# Substitutions in a minibinder against catfish S100

A glycine sits in the first helix of the target, S100 protein from catfish (Siluroidei). Lacking a side chain, it leaves a low spot among leucine, methionine and isoleucine neighbors. The starting minibinder, 80 residues built around two helices, covers this patch and extends to the target's lysine-rich tail.

Target sequence: MSKLQQGMDMIIDTFYKYAGTDKDKSTLSKAELKELLTKELGEYFGGLCNDPEALNKILKDLDTNADGKVDFQEFITMLTCITMMCNKKVPKKK

Starting binder: STIFTEEDFKEIKEEFKEFLKDNIDEIVDLMVKILGGDADDEEKEEMREEIRENLEDVIDEVAEAFVALLKKRQKEMKKS

Folding the sequences together gives this model.
């Protein structure tokens, strides 16, 4: 298992531990990932990213199925999108 | 227990950057879906090109944000 995969597993395990579910994890739901990243990246970046309502609006359109499971690619995509928004690298066009 | 060293964090950062580079087209397509809304095909293609260029500019920072999350989570594990 790659170091990158081990890192993601650690994030998932600690998230479930703090959410009060002490079961072995398998994957994150999209709702859980949104909650995790909104909190963590808001604290990390500050400024625009410290506005959970703005982030929540953007992430709301990512997937309409909140119970859907998130794979690693979706995790990376959401993290990338939030980071680009914090750096004002989002397209200016509609 | 999983305890990452500084060498591990460097390896993770490089693997993350390689993943972004290897999957850049799929990531850009998903971002256009998220950001594009009702834009027409021509506008979406312009968005794809802009998103790709901007992603290349921030690859390092995205990877650093992931590593920062890991460092925070590892620190929390040590508190328990």
């Amino acid at each position: 298992m790659s170091k990158l995969q081990q890192g993601m597993d650690m994030i998932i395990d600690t998230f479930y531990k703090y959410a009060g579910t002490d079961k072995d994890k398998s994957t994150l739901s999209k709702a859980e990932l949104k909650e995790l990243l909104t909190k963590e990246l808001g604290e990390y970046f500050g400024g625009l990213c410290n506005d959970p309502e703005a982030l929540n609006k953007i992430l709301k359109d990512l997937d309409t199925n909140a119970d859907g499971k998130v794979d690693f690619q979706e995790f990376i995509t959401m993290l990338t999108c939030i980071t680009m928004m914090c750096n004002k690298k989002v397209p200016k066009k509609k | 227990s999983t305890i990452f060293t500084e060498e591990d964090f460097k390896e993770i950062k490089e693997e993350f950057k390689e993943f972004l580079k290897d999957n850049i087209d799929e990531i850009v397509d998903l971002m256009v879906k998220i950001l594009g809304g009702d834009a027409d095909d021509e506008e979406k293609e312009e968005m794809r090109e802009e998103i790709r260029e901007n992603l290349e500019d921030v690859i390092d920072e995205v990877a650093e944000a992931f590593v920062a999350l890991l460092k925070k989570r590892q620190k929390e594990m040590k508190k328990s």

All structures and outcomes here are model predictions, and experiments could show otherwise. Each trial alters the binder in the baseline, meaning the best design so far. Substitutions are made together, so explanations for individual positions are inferences.

## Trial 1: G36A, M47Y, L55F

In the binder's second helix, Met47 lies against target Pro91 and Leu55 against target Met84. Gly36, in the first helix, has no steady contact. Predicted binding is reduced, and the baseline stays.

Tyr47 still meets Pro91, and Ala36 makes no lasting contact. Phe55 shifts to target Thr80 while binder Ile51 takes up Met84, suggesting that the ring fits poorly in the leucine's place.

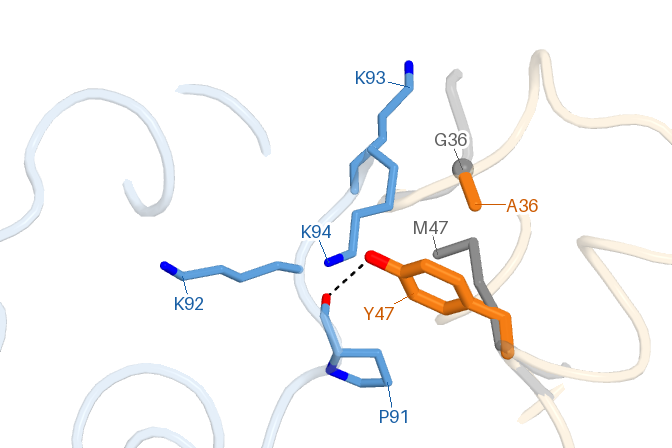
M47Y and G36A near target Pro91 and Lys92 to Lys94, with old side chains gray, new ones orange and target residues blue. Throughout, dashed lines are the polar contacts of just the one model drawn; the discussion ignores those that don't recur across predictions.

## Trial 2: F16G, A68V, Q74F

Binder Phe16 rests on target Leu4, Ile76 and Leu79, Ala68 on target Tyr44, and Gln74 on target Met10. The set is expected to reduce affinity sharply and is dropped.

No reliable pose emerges. Glycine is the likeliest cause, since it removes a large hydrophobic anchor and also favors helix unwinding.

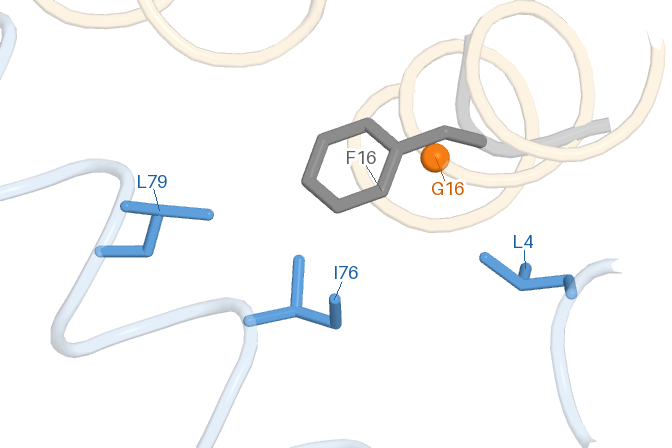
F16G laid onto the baseline pose, with target Leu4, Ile76 and Leu79.

## Trial 3: I34V, L35R, A65L

Binder Ile34 touches target Leu62, Leu35 touches target Val90, and Ala65 faces the target's Tyr44 and Phe45. Predicted binding is weaker, so none is kept.

Leu65 reaches further, adding target Leu41 and Thr83, and Val34 moves to target Ala54, Lys57 and Ile58. Arg35 only grazes target Met84, however, and binder Glu50 and Ile51 lose target Pro91. A positive charge near the basic tail may cost more than the added packing returns.

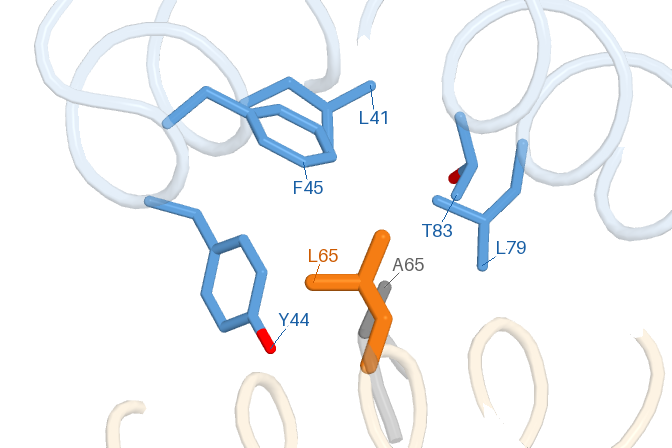
A65L with target Leu41, Tyr44, Phe45, Leu79 and Thr83.

## Trial 4: D8I, E46V, I51M

Binder Asp8 forms a salt bridge with target Lys3, Ile51 sits on target Pro91, and Glu46 has no regular partner. These substitutions are predicted to destabilize the complex and are set aside.

Met51 keeps Pro91 and Val46 stays clear of the target. Ile8 cannot pair with a charge and hardly reaches Lys3, making the lost salt bridge a plausible cause.

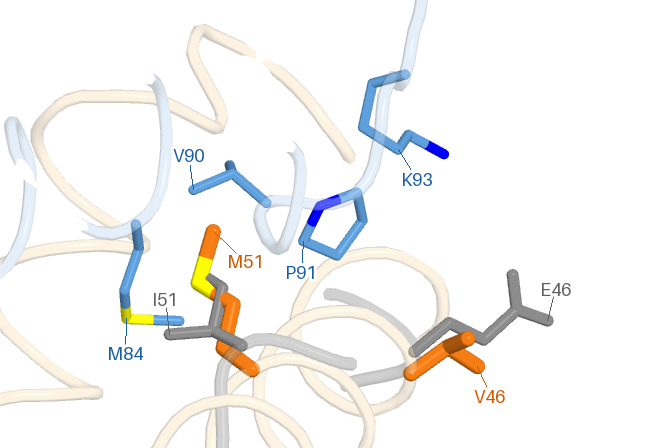
I51M and E46V with target Met84, Val90, Pro91 and Lys93.

## Trial 5: F19E, E26D, L70Y

Binder Phe19 covers target Phe72, Gln73 and Ile76, and Glu26 hydrogen-bonds to that glutamine. Binder Leu70 lies over target Gly7, Met10 and Ile11. Predicted binding is far weaker, and the baseline holds.

The variant cannot be placed with confidence. Glu19 would put a charge against a largely nonpolar surface, and Tyr70 may be too bulky for the low spot over Gly7.

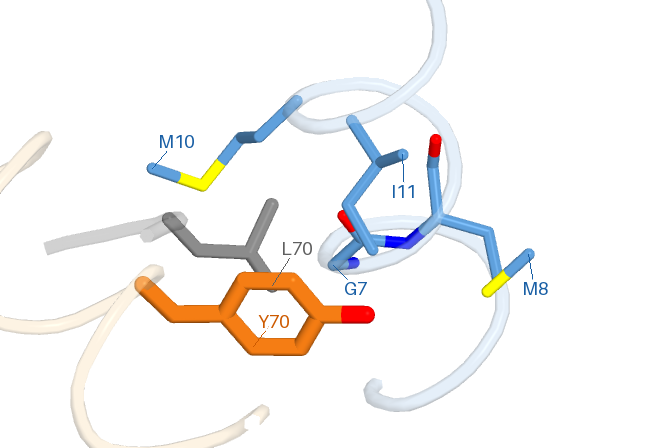
L70Y with target Gly7, Met8, Met10 and Ile11.

## Trial 6: F4I, D57P, L69R

Phe4, in the binder's opening loop, contacts target Gln6, Gly7 and Met10. Binder Asp57 pairs with target Lys89, and Leu69 meets target Ile11 and Glu40. The combination is predicted to destabilize the complex severely and is discarded.

There is no trustworthy pose to inspect. Proline probably disrupts the second helix as well as removing a salt bridge, while arginine would bring charge up against Ile11.

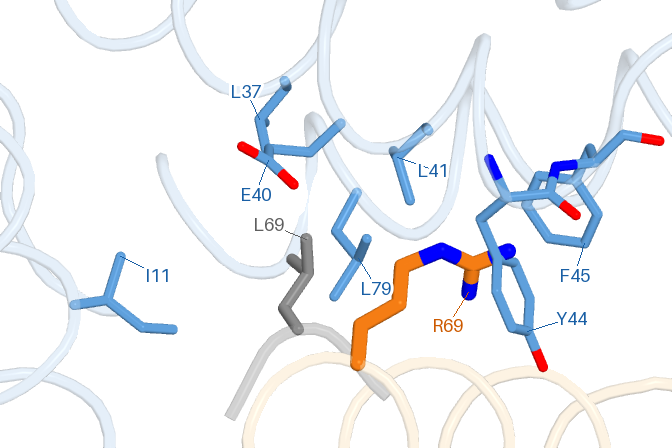
L69R laid onto the baseline pose, with target residues including Ile11, Glu40, Leu41 and Tyr44.

## Trial 7: D8Q, I51F, V58K

These replace binder Asp8, the partner of target Lys3, along with Ile51 on target Pro91 and Val58 on target Lys89. Predicted binding is reduced, leaving the baseline in place.

Neutral Gln8 only brushes Lys3. Phe51 leaves Pro91 and skims target Met84, where Lys58 also settles, and binder Asn54 loses its packing on Lys89. The hold on the tail appears to loosen, perhaps partly through repulsion between lysines.

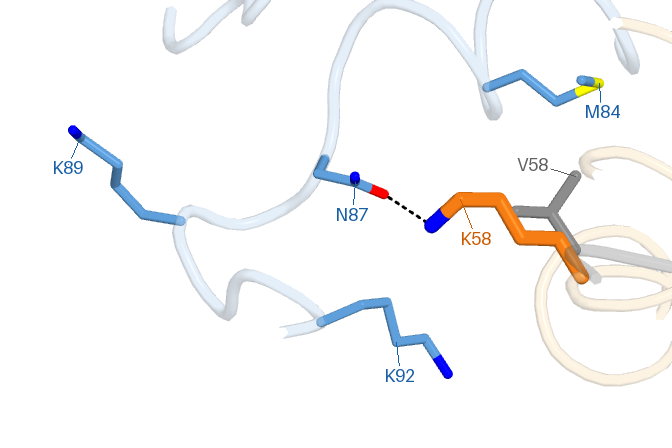
V58K with target Met84, Asn87, Lys89 and Lys92.

## Trial 8: G36A, F66M, L70V

Binder Phe66 nestles among target Leu4, Ile11, Phe75 and Leu79, a helical turn from Leu70 on target Gly7, Met10 and Ile11. Gly36 has no steady partner. The set is expected to enhance affinity and becomes the baseline.

Met66 contacts target Met8, Ile11 and Ile76, Val70 keeps the leucine's partners, and Ala36 grazes target Lys93. Binder Phe16 gives up Ile76 but gains Gly7, Met8 and Ile11. The slimmer side chains may let it settle closer to the target's first helix.

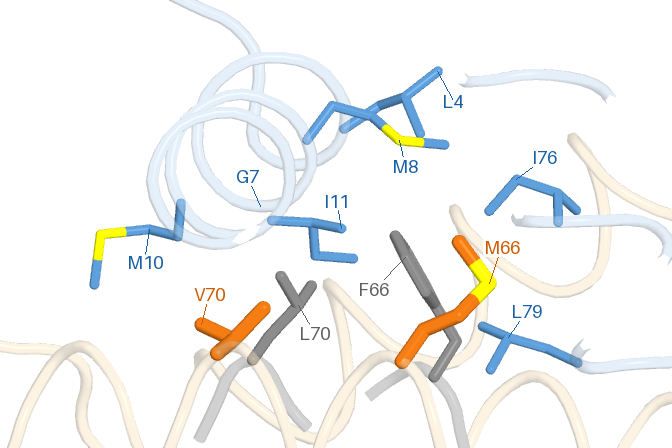
F66M and L70V with target Leu4, Gly7, Met8, Met10, Ile11, Ile76 and Leu79.

## Trial 9: D8H, L69V, V70F

In the new baseline, binder Asp8 still pairs with target Lys3, Leu69 reaches target Ile11, Leu41 and Phe75, and Val70 covers the Gly7 patch. Predicted binding is greatly reduced, and the variant is dropped.

Its placement is uncertain. Phe70 may crowd the patch as proposed for tyrosine, Val69 may fall short of its partners, and His8 lacks the negative charge.

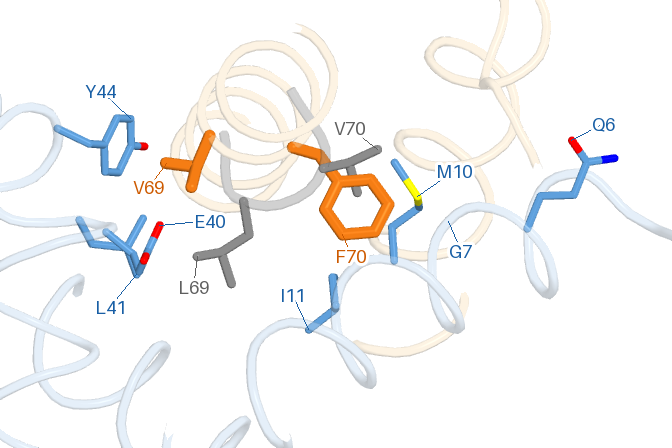
L69V and V70F laid onto the baseline pose, with target residues including Gly7, Met10, Ile11 and Leu41.

## Trial 10: I12K, E26A, V70S

Binder Ile12 leans on target Lys3, Glu26 hydrogen-bonds to target Gln73, and Val70 meets target Gly7, Met10 and Ile11. Together the substitutions are expected to reduce affinity substantially, so the baseline stands.

Again no dependable pose forms. Lys12 could repel Lys3, Ala26 cannot make the side-chain hydrogen bond, and serine is probably too small and polar to replace valine.

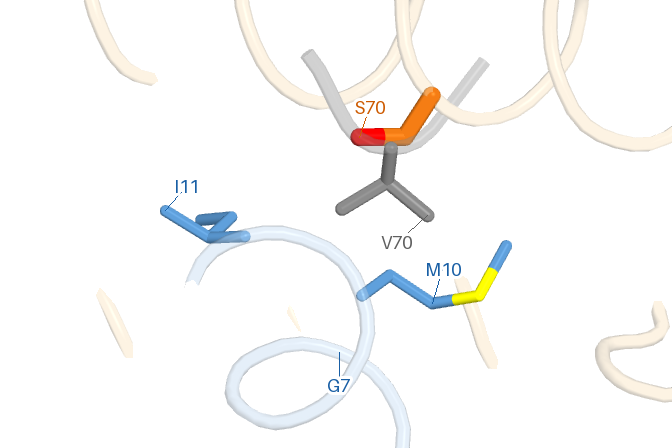
V70S laid onto the baseline pose, with target Gly7, Met10 and Ile11.

## Trial 11: D57G, E64D, M77H

Along the binder's second helix, Asp57 forms a salt bridge with target Lys89, Glu64 lies on target Tyr44, and Met77 on target Met10. Predicted binding is weaker, and none carries forward.

Gly57 loses the lysine, while Asp64 and His77 keep only faint contact with their partners. Binder Glu61 also loses hydrogen bonds to target Tyr44 and Asn87. The cost seems spread along the helix, which glycine may make less rigid.

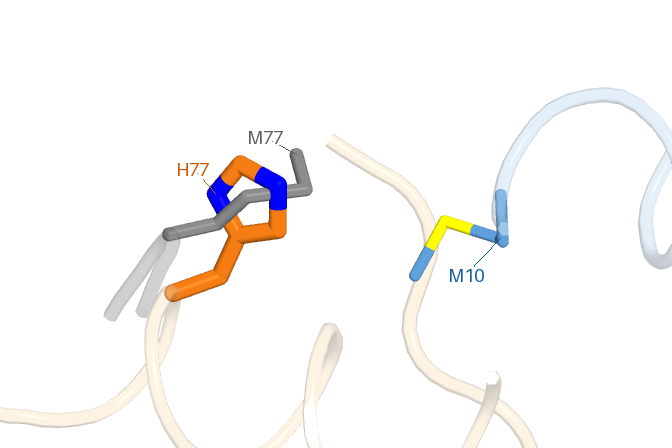
M77H beside target Met10.

## Trial 12: F19W, A39L, E64Q

Binder Phe19 now contacts target Met8, Ala39 in the connecting loop grazes target Lys93, and Glu64 rests on target Tyr44. Predicted binding is improved, and all three enter the baseline.

Trp19 spans target Leu4, Met8 and Ile76, while Gln64 keeps Tyr44 and Leu39 has no stable contact. The broader ring, covering more hydrophobic surface, is the most plausible contributor.

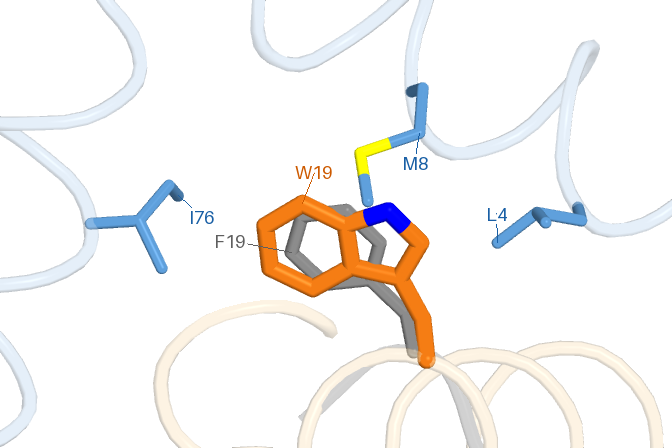
F19W with target Leu4, Met8 and Ile76.

## Trial 13: F4L, M47Y, K75A

Binder Phe4 touches target Gln6 and Met10, whereas neither Met47 nor Lys75 holds a steady contact in this baseline. The set is predicted to stabilize the complex and is adopted.

Tyr47 hydrogen-bonds to the backbone of target Pro91 and lies against Pro91 and Lys93. Binder Asp38 gains a salt bridge to Lys93, with Leu39 alongside. Leu4 retains Met10, and Ala75 stays off the interface. A better-held tail probably explains the gain. M47Y also appeared in trial 1, so either L55F caused that loss or tyrosine depends on the intervening changes.

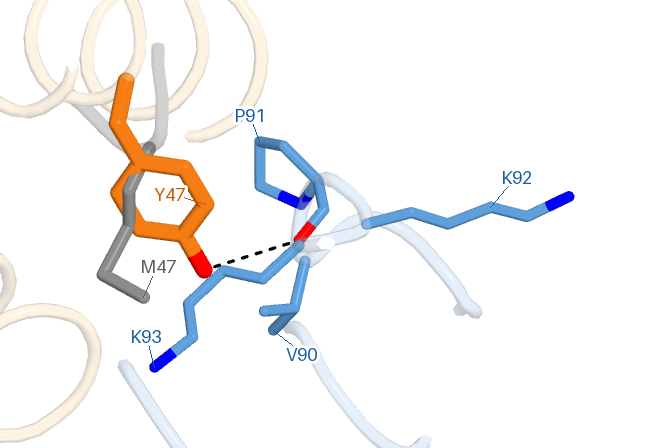
M47Y with target Val90, Pro91, Lys92 and Lys93.

## Trial 14: I27L, L35Q, L55T

Binder Ile27 contacts target Thr77 and Thr80, and Leu55 contacts target Thr80 and Met84. Leu35 lightly touches target Leu62, Cys81, Met85, Val90 and Lys93. Predicted binding is much weaker, so the baseline is retained.

Leu27 shifts to target Ile76 and Thr77, Gln35 moves to target Pro91, and the shorter Thr55 scarcely reaches its partners. Binder Asp38 loses its salt bridge and Tyr47 its hydrogen bond. Thinner hydrophobic packing here may unsettle the neighboring tail.

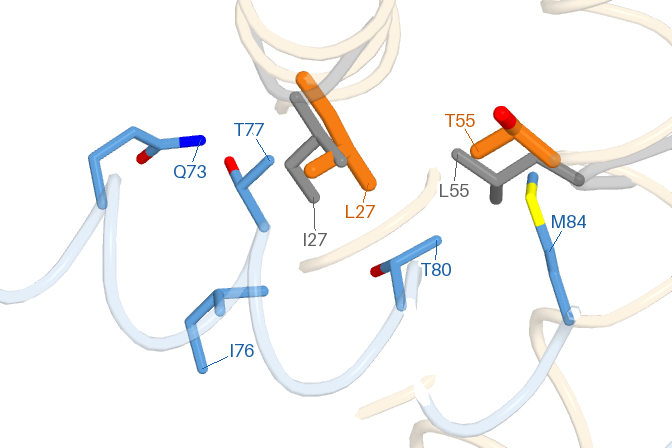
I27L and L55T with target Gln73, Ile76, Thr77, Thr80 and Met84.

## Trial 15: D8Q, L39I, L55E

Binder Asp8 pairs with target Lys3, Leu39 lies along target Lys93, and Leu55 sits on target Thr80 and Met84. This set is predicted to destabilize the complex strongly and is not kept.

Gln8 barely reaches Lys3, and Ile39 and Glu55 have no lasting contacts. Binder Tyr47 loses Pro91, and Asp38 loses Lys93. Glutamate likely suits the Met84 surface poorly, though the lost salt bridges may matter too.

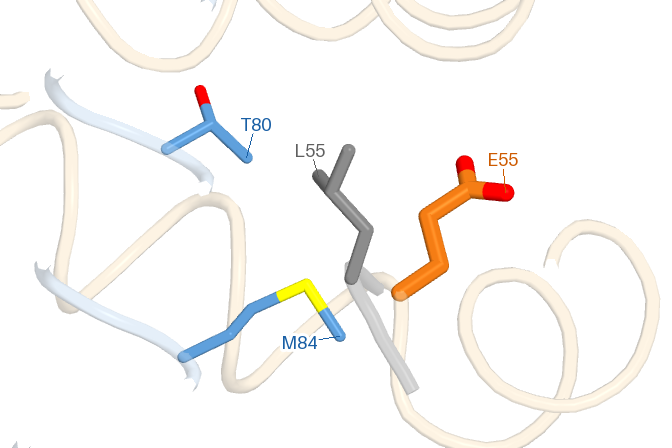
L55E with target Thr80 and Met84.

## Trial 16: L30V, L35I, Q64R

Binder Leu30 spans target Gln73, Glu74 and Thr77. Leu35 lightly touches target Cys81 and nearby residues, and Gln64 grazes target Tyr44. The substitutions are expected to reduce affinity and are left out.

Val30 keeps only Thr77, and Arg64 remains marginal. Ile35 packs against Cys81 and makes a backbone hydrogen bond to target Lys93. Valine's shorter reach may outweigh those gains, but the contacts do not settle the cause.

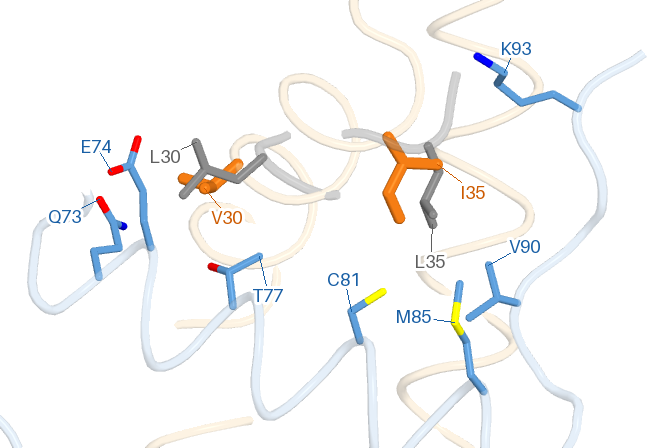
L30V and L35I with target Gln73, Glu74, Thr77, Cys81, Met85, Val90 and Lys93.

## The final design

The best design is the one from trial 13, carrying F4L, F19W, G36A, A39L, M47Y, E64Q, F66M, L70V and K75A. Its predicted binding is far stronger than that of the start, and its interface is modelled with confidence.

Final binder: STILTEEDFKEIKEEFKEWLKDNIDEIVDLMVKILAGDLDDEEKEEYREEIRENLEDVIDEVAQAMVALVKKRQAEMKKS

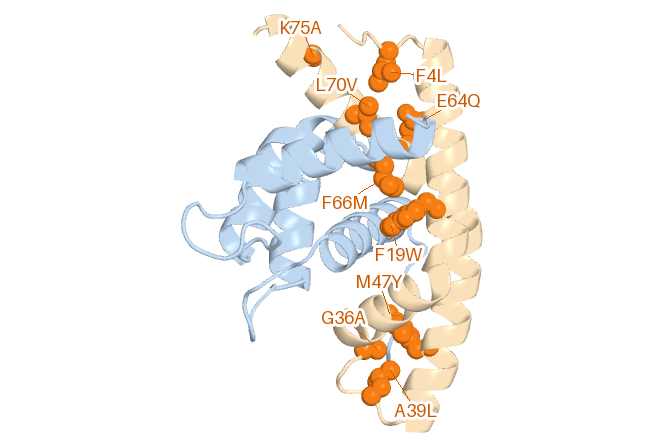
The final complex, with the target pale blue, the binder pale orange and side chains that differ from the start as orange spheres.

## What this target wants

The predictions favor close hydrophobic packing on target Leu4, Gly7, Met8, Met10 and Ile11. On the binder, that means aromatics at 16 and 19, flexible methionine at 66, leucine at 69 and a modest aliphatic side chain at 70. Around target Thr77, Thr80 and Met84, they favor keeping binder Ile27, Leu30, Leu35 and Leu55.

At the edges, the predictions favor acids facing lysines: binder Asp8 with target Lys3, Asp57 with Lys89 and Asp38 with Lys93. Binder Tyr47 and Ile51 suit target Pro91, with the tyrosine also bonding to its backbone.

The changes to avoid, each seen only in combination with others, are aromatics or serine at binder position 70, phenylalanine or polar residues at 55, and charge at 19 or 69. The predictions also disfavor losing Asp8, adding positive charge near the target's lysines, and placing glycine or proline at helical contact positions.